# Tuning an antibody against a helicase helix-turn-helix protein

The target is the helicase helix-turn-helix domain-containing protein from Arachidicoccus sp. BS20.

Target sequence: MRGTVEGHLMEFVPTGEVDISVFVTENELKELEKFMKKKPELSSSQIFSSFNEKYSHTQIIAVRLWLQSRSEEEKIAALE

Starting antibody Fv, with heavy (HC) and light (LC) chains each numbered sequentially: VH: EVQLVESGGGLIQPGGSLRLSCAASGFTFSSYYMSWVRQAPGKGLEWVSVIRKSGSTYYADSVKGRFTISRDNSKNTLYLQMSSLRAEDTAVYYCARGYYNTFHYWGQGTMVTVSS VL: DIQMTQSPFTLSASVGDRVTITCRASQSIGGLLNWYQQKPGKAPKLLIYAAIMLRSGVPSRFSGSESGTDFTLTISSLQPEDFATYYCQQSYSIRATFGQGTKVEIK

Here is the predicted structure of the unmutated complex.
Amino acid sequence: MRGTVEGHLMEFVPTGEVDISVFVTENELKELEKFMKKKPELSSSQIFSSFNEKYSHTQIIAVRLWLQSRSEEEKIAALE
Amino acid sequence: EVQLVESGGGLIQPGGSLRLSCAASGFTFSSYYMSWVRQAPGKGLEWVSVIRKSGSTYYADSVKGRFTISRDNSKNTLYLQMSSLRAEDTAVYYCARGYYNTFHYWGQGTMVTVSS
Amino acid sequence: DIQMTQSPFTLSASVGDRVTITCRASQSIGGLLNWYQQKPGKAPKLLIYAAIMLRSGVPSRFSGSESGTDFTLTISSLQPEDFATYYCQQSYSIRATFGQGTKVEIK
Repeated sequence: MRGTVEGHLMEFVPTGEVDISVFVTENELKELEKFMKKKPELSSSQIFSSFNEKYSHTQIIAVRLWLQSRSEEEKIAALE
Repeated sequence: EVQLVESGGGLIQPGGSLRLSCAASGFTFSSYYMSWVRQAPGKGLEWVSVIRKSGSTYYADSVKGRFTISRDNSKNTLYLQMSSLRAEDTAVYYCARGYYNTFHYWGQGTMVTVSS
Repeated sequence: DIQMTQSPFTLSASVGDRVTITCRASQSIGGLLNWYQQKPGKAPKLLIYAAIMLRSGVPSRFSGSESGTDFTLTISSLQPEDFATYYCQQSYSIRATFGQGTKVEIK
């Protein structure tokens, strides 16, 4: 049940309808972002283990989806 | 409520051309990636093409050079212009909306039959 | 392109059975794996995204797991309405690819 509620909110993170701050603080986001950009091939389970379970799977997935959406926005901004 | 309605399917001879349309409603059309996914009778799903919010396009190798995806944000409509059609293009064509490459919403599909 | 290999192609099960479907990616995909359900004559329906995240409104008997490039969809207690074909699909690449599908037949 808890995962179902969190999953409902997460599907709106890439659209911008749910802010990433619902899942992570600004400092947590910076840490996860730096790590994921260096190791983009790692799964949520591998990242979970890499941080000694500091971040939940839900937090990790939310940041990954947020990064995907931001990468597209960065490309659009560069073209203008 | 999100709605996607495909149209423009039909019977066409090999080498012919056909344009599919997908009318979208219930969301801000210009804010989403839009995709075409097809399914040959009795077969699996095959991604065909995607158009990004920016207008950038990507195609499956099987259709590249023959199909053109486009969008008209003022009409909330996605298009697939198909040319040089082949028998293996016979399929139900679905319009799909999602973020990036996750397809949250699908239309009911329109059937394209390419036959002599 | 990233190949997605699904197994089995067909399975038969009784109501109440635990059903597991597997999907293997030809390379690492960062856990960005989706599962869809499709009933005859209908469009696909997204069940699970990011390998393990259940879409809102999908029954809790559905779950997903990942281990490296191997992914599973599990139905803990098969219901009559779960008769359908299931597809995995990677969302790691802009060039999406689907598995071949697994048809689940209910006895």

All structures and binding effects described here are predicted by computation, not measured.

## Trial 1: HC H104D / LC G30A

With HC H104D / LC G30A, predicted binding is improved, and this becomes the working design. In CDR-L1, LC Gly30 only grazes the target, whereas alanine rests against target Glu41 and Arg64 and forms a backbone-to-backbone hydrogen bond with Glu41. In CDR-H3, HC Asp104 gives up the histidine's faint contact with target Glu11.

Elsewhere, HC Ser54 gains hydrogen bonding to target Glu72, while HC Lys53 loses its salt bridge to target Glu73. The added methyl group may seat CDR-L1 better, though neither substitution is tested alone.

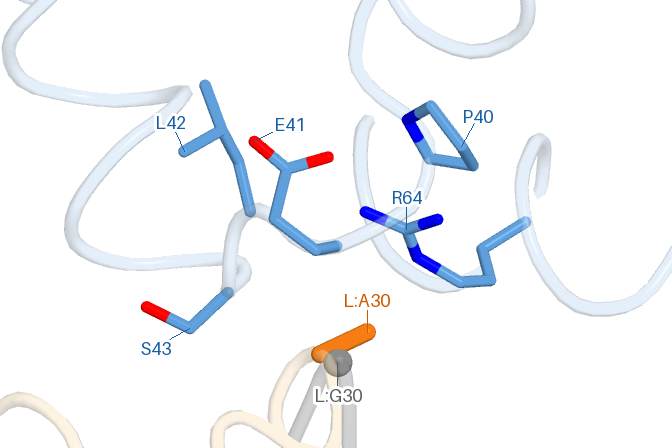
LC G30A near target Glu41 and Arg64, with the old side chain gray, the new one orange and target residues blue. The close-ups each come from a single predicted structure, whose polar contacts are dashed; the text goes by what most predictions agree on, which may be fewer bonds.

## Trial 2: HC Y100V / LC I52L

The pair HC Y100V / LC I52L ranks higher and is carried forward. HC Tyr100 in CDR-H3 lies against target Gln68 and Ser69 and hydrogen-bonds to their backbone, while valine keeps only the packing against Gln68. In CDR-L2, LC Leu52 meets target His57 and Ile61 just as isoleucine does. A compact side chain may fit more easily beside the target helix, but the contacts do not explain the gain.

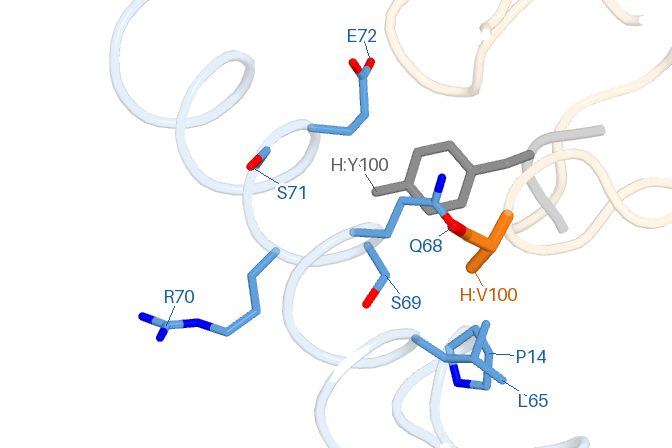
HC Y100V beside target Pro14, Gln68 and Ser69.

## Trial 3: HC V100L / LC A30D

HC V100L / LC A30D scores far below the working design and is dropped. The variant cannot be placed reliably on the target, so its contacts are unknown. LC Ala30 sits against target Glu41, which would plausibly repel an aspartate. Leucine might also fit less well than HC Val100 beside target Gln68.

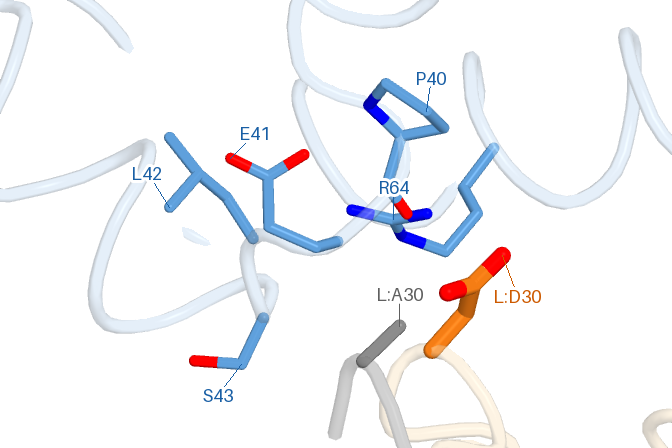
LC A30D with target Pro40, Glu41 and Arg64.

## Trial 4: LC R55Y/Y92F

After LC R55Y/Y92F, predicted binding is essentially unchanged, and the working design stands. LC Tyr55 in CDR-L2 leans on target Glu11, which the arginine hardly reaches. In CDR-L3, LC Phe92 brushes target Pro40 and Gln68 as tyrosine does, suggesting that the hydroxyl contributes little.

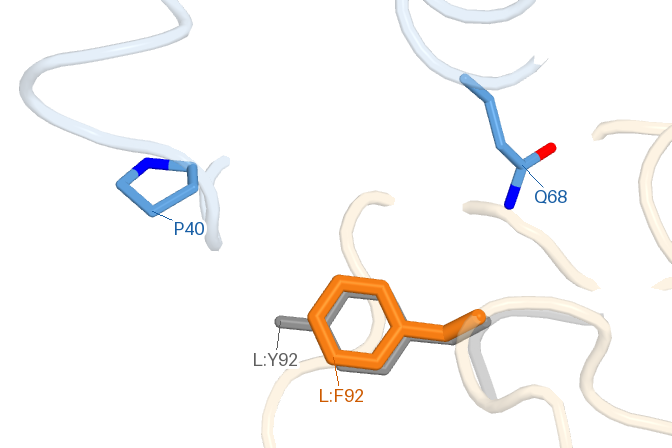
LC Y92F near target Pro40 and Gln68.

## Trial 5: LC A30H/R55K

LC A30H/R55K is far inferior by the score and is not kept. LC His30 retains alanine's contact with target Glu41 and adds hydrogen bonds to target Pro40 and Arg64. LC Lys55 turns a marginal contact with target Glu11 into a salt bridge.

However, HC Tyr33 loses its packing against target Glu72, and LC Glu66 its hydrogen bond to target Ser44. The local gains may come at the expense of the wider fit.

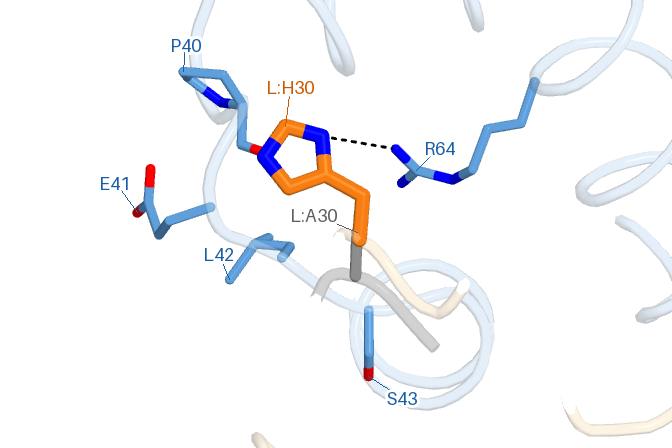
LC A30H alongside target Pro40, Glu41 and Arg64.

## Trial 6: HC S54N / LC M53N

Combining HC S54N / LC M53N greatly reduces predicted binding, so both are discarded. No trustworthy bound structure emerges. In the working design, LC Met53 in CDR-L2 covers target Met10 and Ile61, a hydrophobic patch that a short, polar asparagine probably suits poorly. HC Ser54 in CDR-H2 hydrogen-bonds to target Glu72 and touches Ile76, so replacing it could also matter.

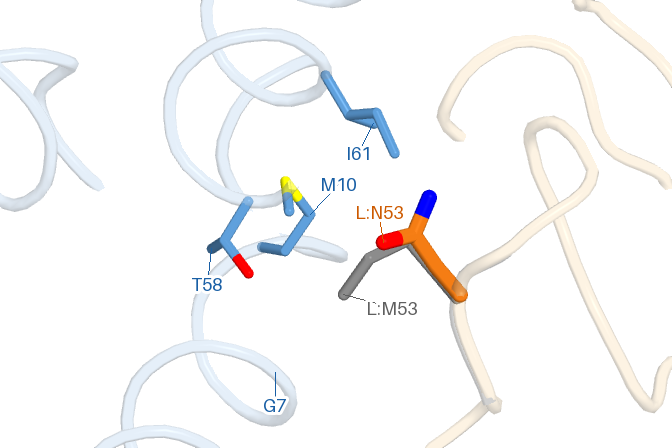
LC M53N, laid onto the earlier design's pose, near target Met10 and Ile61.

## Trial 7: LC A30R/Y49W

LC A30R/Y49W ranks far lower and is set aside. Again the binding arrangement is uncertain. LC Ala30 adjoins target Glu41, and the framework residue LC Tyr49 nestles against target Met10, Glu11 and Leu65. Both replacements are larger, so crowding may outweigh any attraction between the arginine and target Glu41.

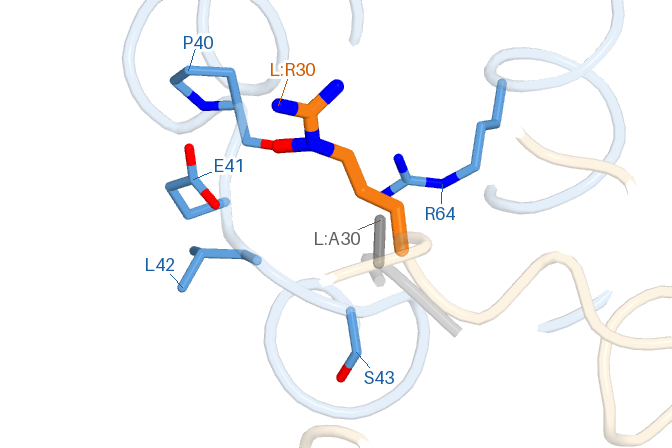
LC A30R with target Glu41, Ser43 and Arg64.

## Trial 8: LC G31N/Y92L

The LC G31N/Y92L variant scores below the working design, which stays. LC Gly31 in CDR-L1 skims target Ser43, while asparagine hydrogen-bonds to target Arg64. LC Leu92 makes a backbone hydrogen bond to target Gln68 in place of tyrosine's light contacts.

LC Arg55 also gains a salt bridge to target Glu11, but LC Ser56 loses its backbone hydrogen bond there, and LC Glu66 loses packing with target Ser45. The new polar contacts apparently do not repay what is disturbed.

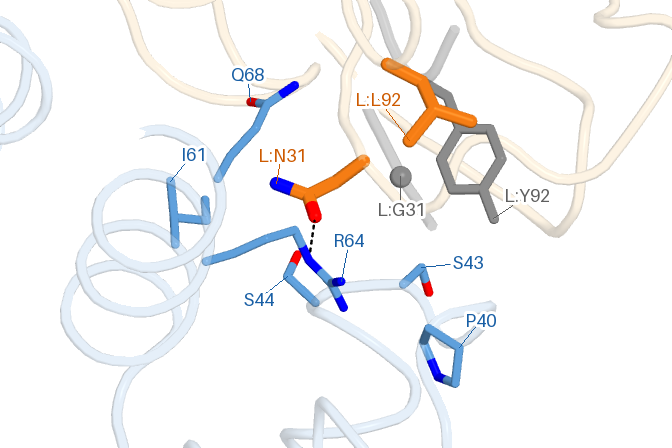
LC G31N/Y92L among target Pro40, Ser43, Arg64 and Gln68.

## Trial 9: HC Y33K/R52L

HC Y33K/R52L is superior by the score, and both substitutions join the working design. Beforehand, HC Tyr33 in CDR-H1 rests on target Glu72, while HC Arg52 in CDR-H2 forms a salt bridge with that glutamate but sits near the like-charged target Lys75.

Now HC Lys33 supplies the salt bridge, and HC Leu52 has no stable contact. The likely benefit is keeping the charge pair while relieving repulsion, an effect that would draw on both substitutions.

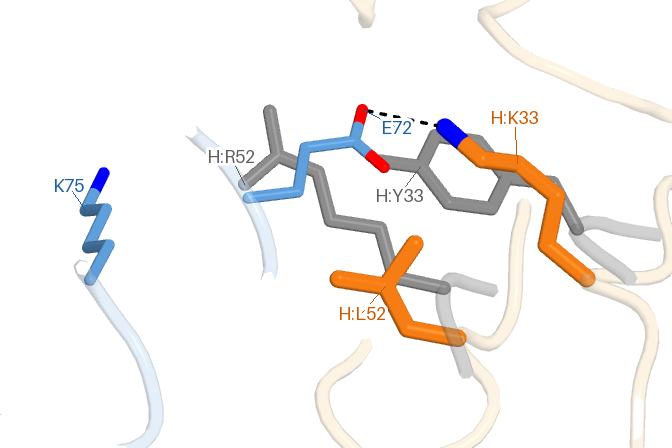
HC Y33K/R52L with target Glu72 and Lys75.

## Trial 10: LC L32S/A50I

With LC L32S/A50I, predicted binding is reduced, and neither is retained. In CDR-L1, serine gives up most of the contact between LC Leu32 and target Arg64, whose long side chain offers a surface for nonpolar packing. In CDR-L2, LC Ile50 keeps alanine's contact with target Ile61 and also reaches Arg64.

Its bulk may displace neighbors, since LC Leu52 loses packing with target His57 and LC Glu66 loses its hydrogen bond to target Ser44.

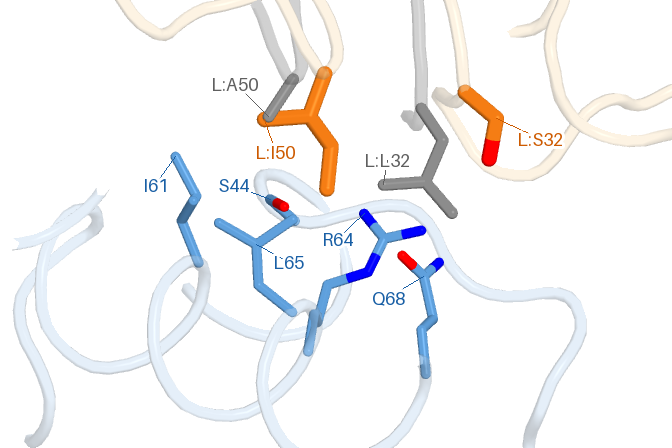
LC L32S/A50I near target Ser44, Ile61 and Arg64.

## Trial 11: HC Y99V / LC A30M

HC Y99V / LC A30M ranks much lower, leaving the working design in place. HC Tyr99 in CDR-H3 spans target Glu11 and Pro14, whereas valine contacts Pro14 and Thr15. LC Ala30 by now touches the target only lightly, while methionine presses against target Pro40 and Arg64. The lost aromatic ring, the added bulk or both could be responsible.

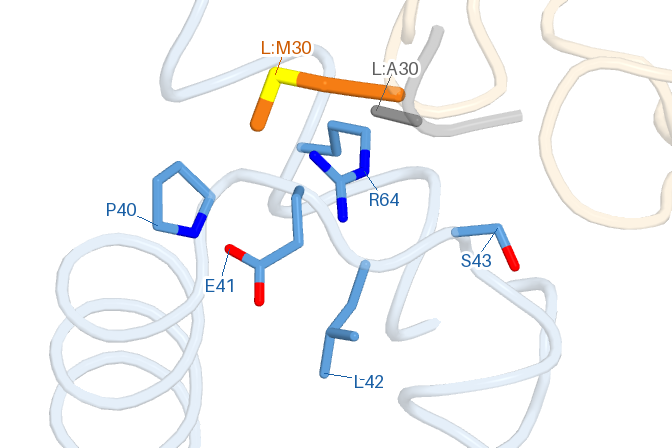
LC A30M beside target Pro40 and Arg64.

## Trial 12: LC L52V/Y92P

LC L52V/Y92P scores far below the working design and is rejected. There is no dependable model of this complex. Valine may be too short to replace LC Leu52 against target His57 and Ile61. LC Tyr92 has little direct contact to lose, but proline could distort CDR-L3, where the backbone of LC Ser91 hydrogen-bonds to target Gln68.

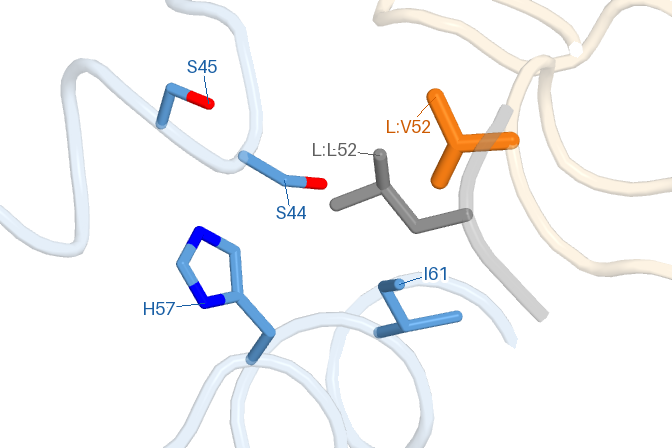
LC L52V with target His57 and Ile61.

## Trial 13: LC Y49T/S56T

The pair LC Y49T/S56T is inferior by the score and goes no further. Threonine has no lasting contact where LC Tyr49 covers target Met10, Glu11 and Leu65, presumably because it lacks the ring's reach. The backbone hydrogen bond from LC Ser56 in CDR-L2 to target Glu11 also disappears, leaving a glancing contact with target His8.

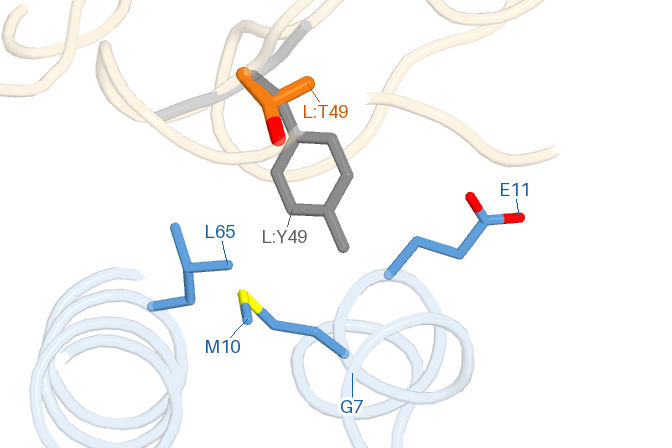
LC Y49T near target Met10, Glu11 and Leu65.

## Trial 14: HC V100Y / LC R55I

HC V100Y / LC R55I reduces predicted binding and is not adopted. HC Val100 sits among target Pro14, Gln68 and Ser69. Tyrosine instead contacts target Glu17, Val18, Leu65 and Ser69, and the antibody shifts on the target. LC Ile55 meets target Met10, replacing arginine's slight contact with Glu11.

HC Lys53 gains a salt bridge to target Glu17, but HC Ser54 and HC Tyr99 lose packing with target Ile76 and Glu11, respectively. The ring may be forcing a less favorable orientation.

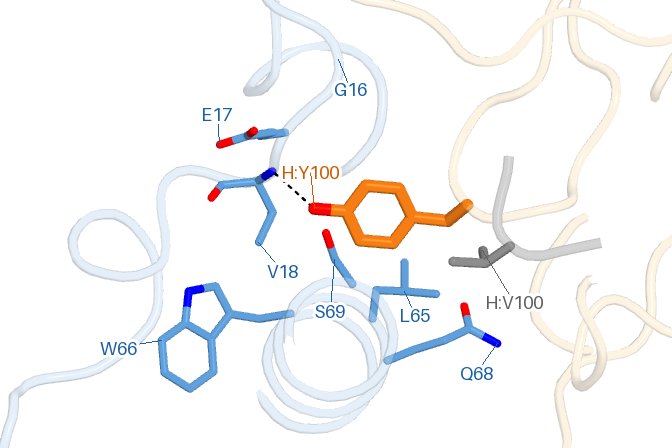
HC V100Y among target Glu17, Val18, Leu65 and Ser69.

## Trial 15: HC V100F / LC A30G

HC V100F / LC A30G ranks far lower, so the working design remains. Phenylalanine keeps valine's contact with target Gln68 but loses Pro14 and Ser69. LC Gly30 replaces alanine's light contacts with a backbone hydrogen bond to target Arg64. A poorly fitting ring or a more flexible CDR-L1 could account for the drop.

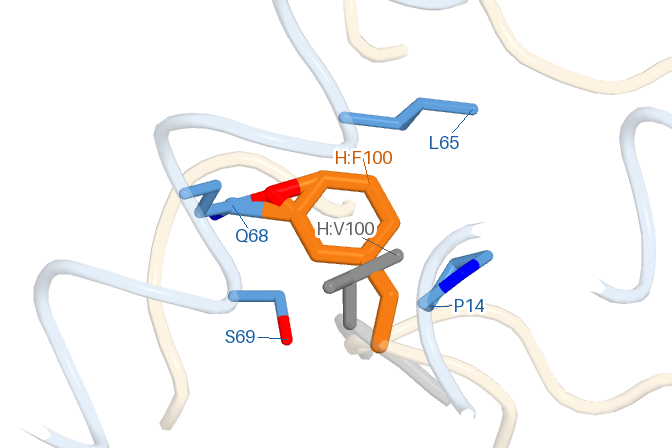
HC V100F beside target Pro14, Gln68 and Ser69.

## The resulting design

The best design comes from trial 9 and carries HC Y33K/R52L/Y100V/H104D and LC G30A/I52L. It ranks far higher than the start, and its interface is predicted with moderate confidence.

Final sequence: VH: EVQLVESGGGLIQPGGSLRLSCAASGFTFSSYKMSWVRQAPGKGLEWVSVILKSGSTYYADSVKGRFTISRDNSKNTLYLQMSSLRAEDTAVYYCARGYVNTFDYWGQGTMVTVSS VL: DIQMTQSPFTLSASVGDRVTITCRASQSIAGLLNWYQQKPGKAPKLLIYAALMLRSGVPSRFSGSESGTDFTLTISSLQPEDFATYYCQQSYSIRATFGQGTKVEIK

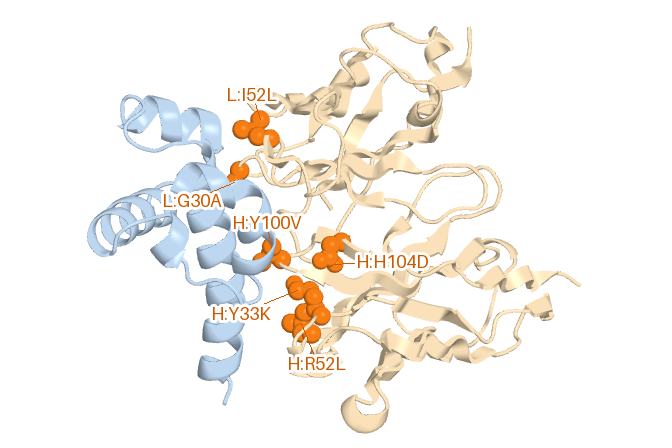
The whole final complex, with the target pale blue, the binder pale orange and side chains that differ from the start as orange spheres.

## What this target wants from a binder

The predictions favor hydrophobic cover over target Met10, Ile61 and Leu65, supplied by aromatic LC Tyr49, small LC Ala50, and the longer LC Leu52 and LC Met53. LC Leu32 against target Arg64 and HC Tyr99 against target Glu11 and Pro14 extend the packing.

They also favor a positive charge that reaches target Glu72 while avoiding Lys75, as HC Lys33 does. Other polar anchors in the model link HC Lys53 to target Glu73, LC Glu66 to target Ser44 and Ser45, and the backbones of LC Ser56 and LC Ser91 to target Glu11 and Gln68, respectively.

Compact nonpolar side chains appear to suit LC position 30 and HC position 100, since every variant replacing the alanine or valine ranks lower. Because substitutions come in pairs, these individual preferences remain inferences. The predictions argue against bulk at either site, charge at LC position 30, short polar residues over the hydrophobic patch, and new hydrogen bonds gained at the cost of the surrounding fit.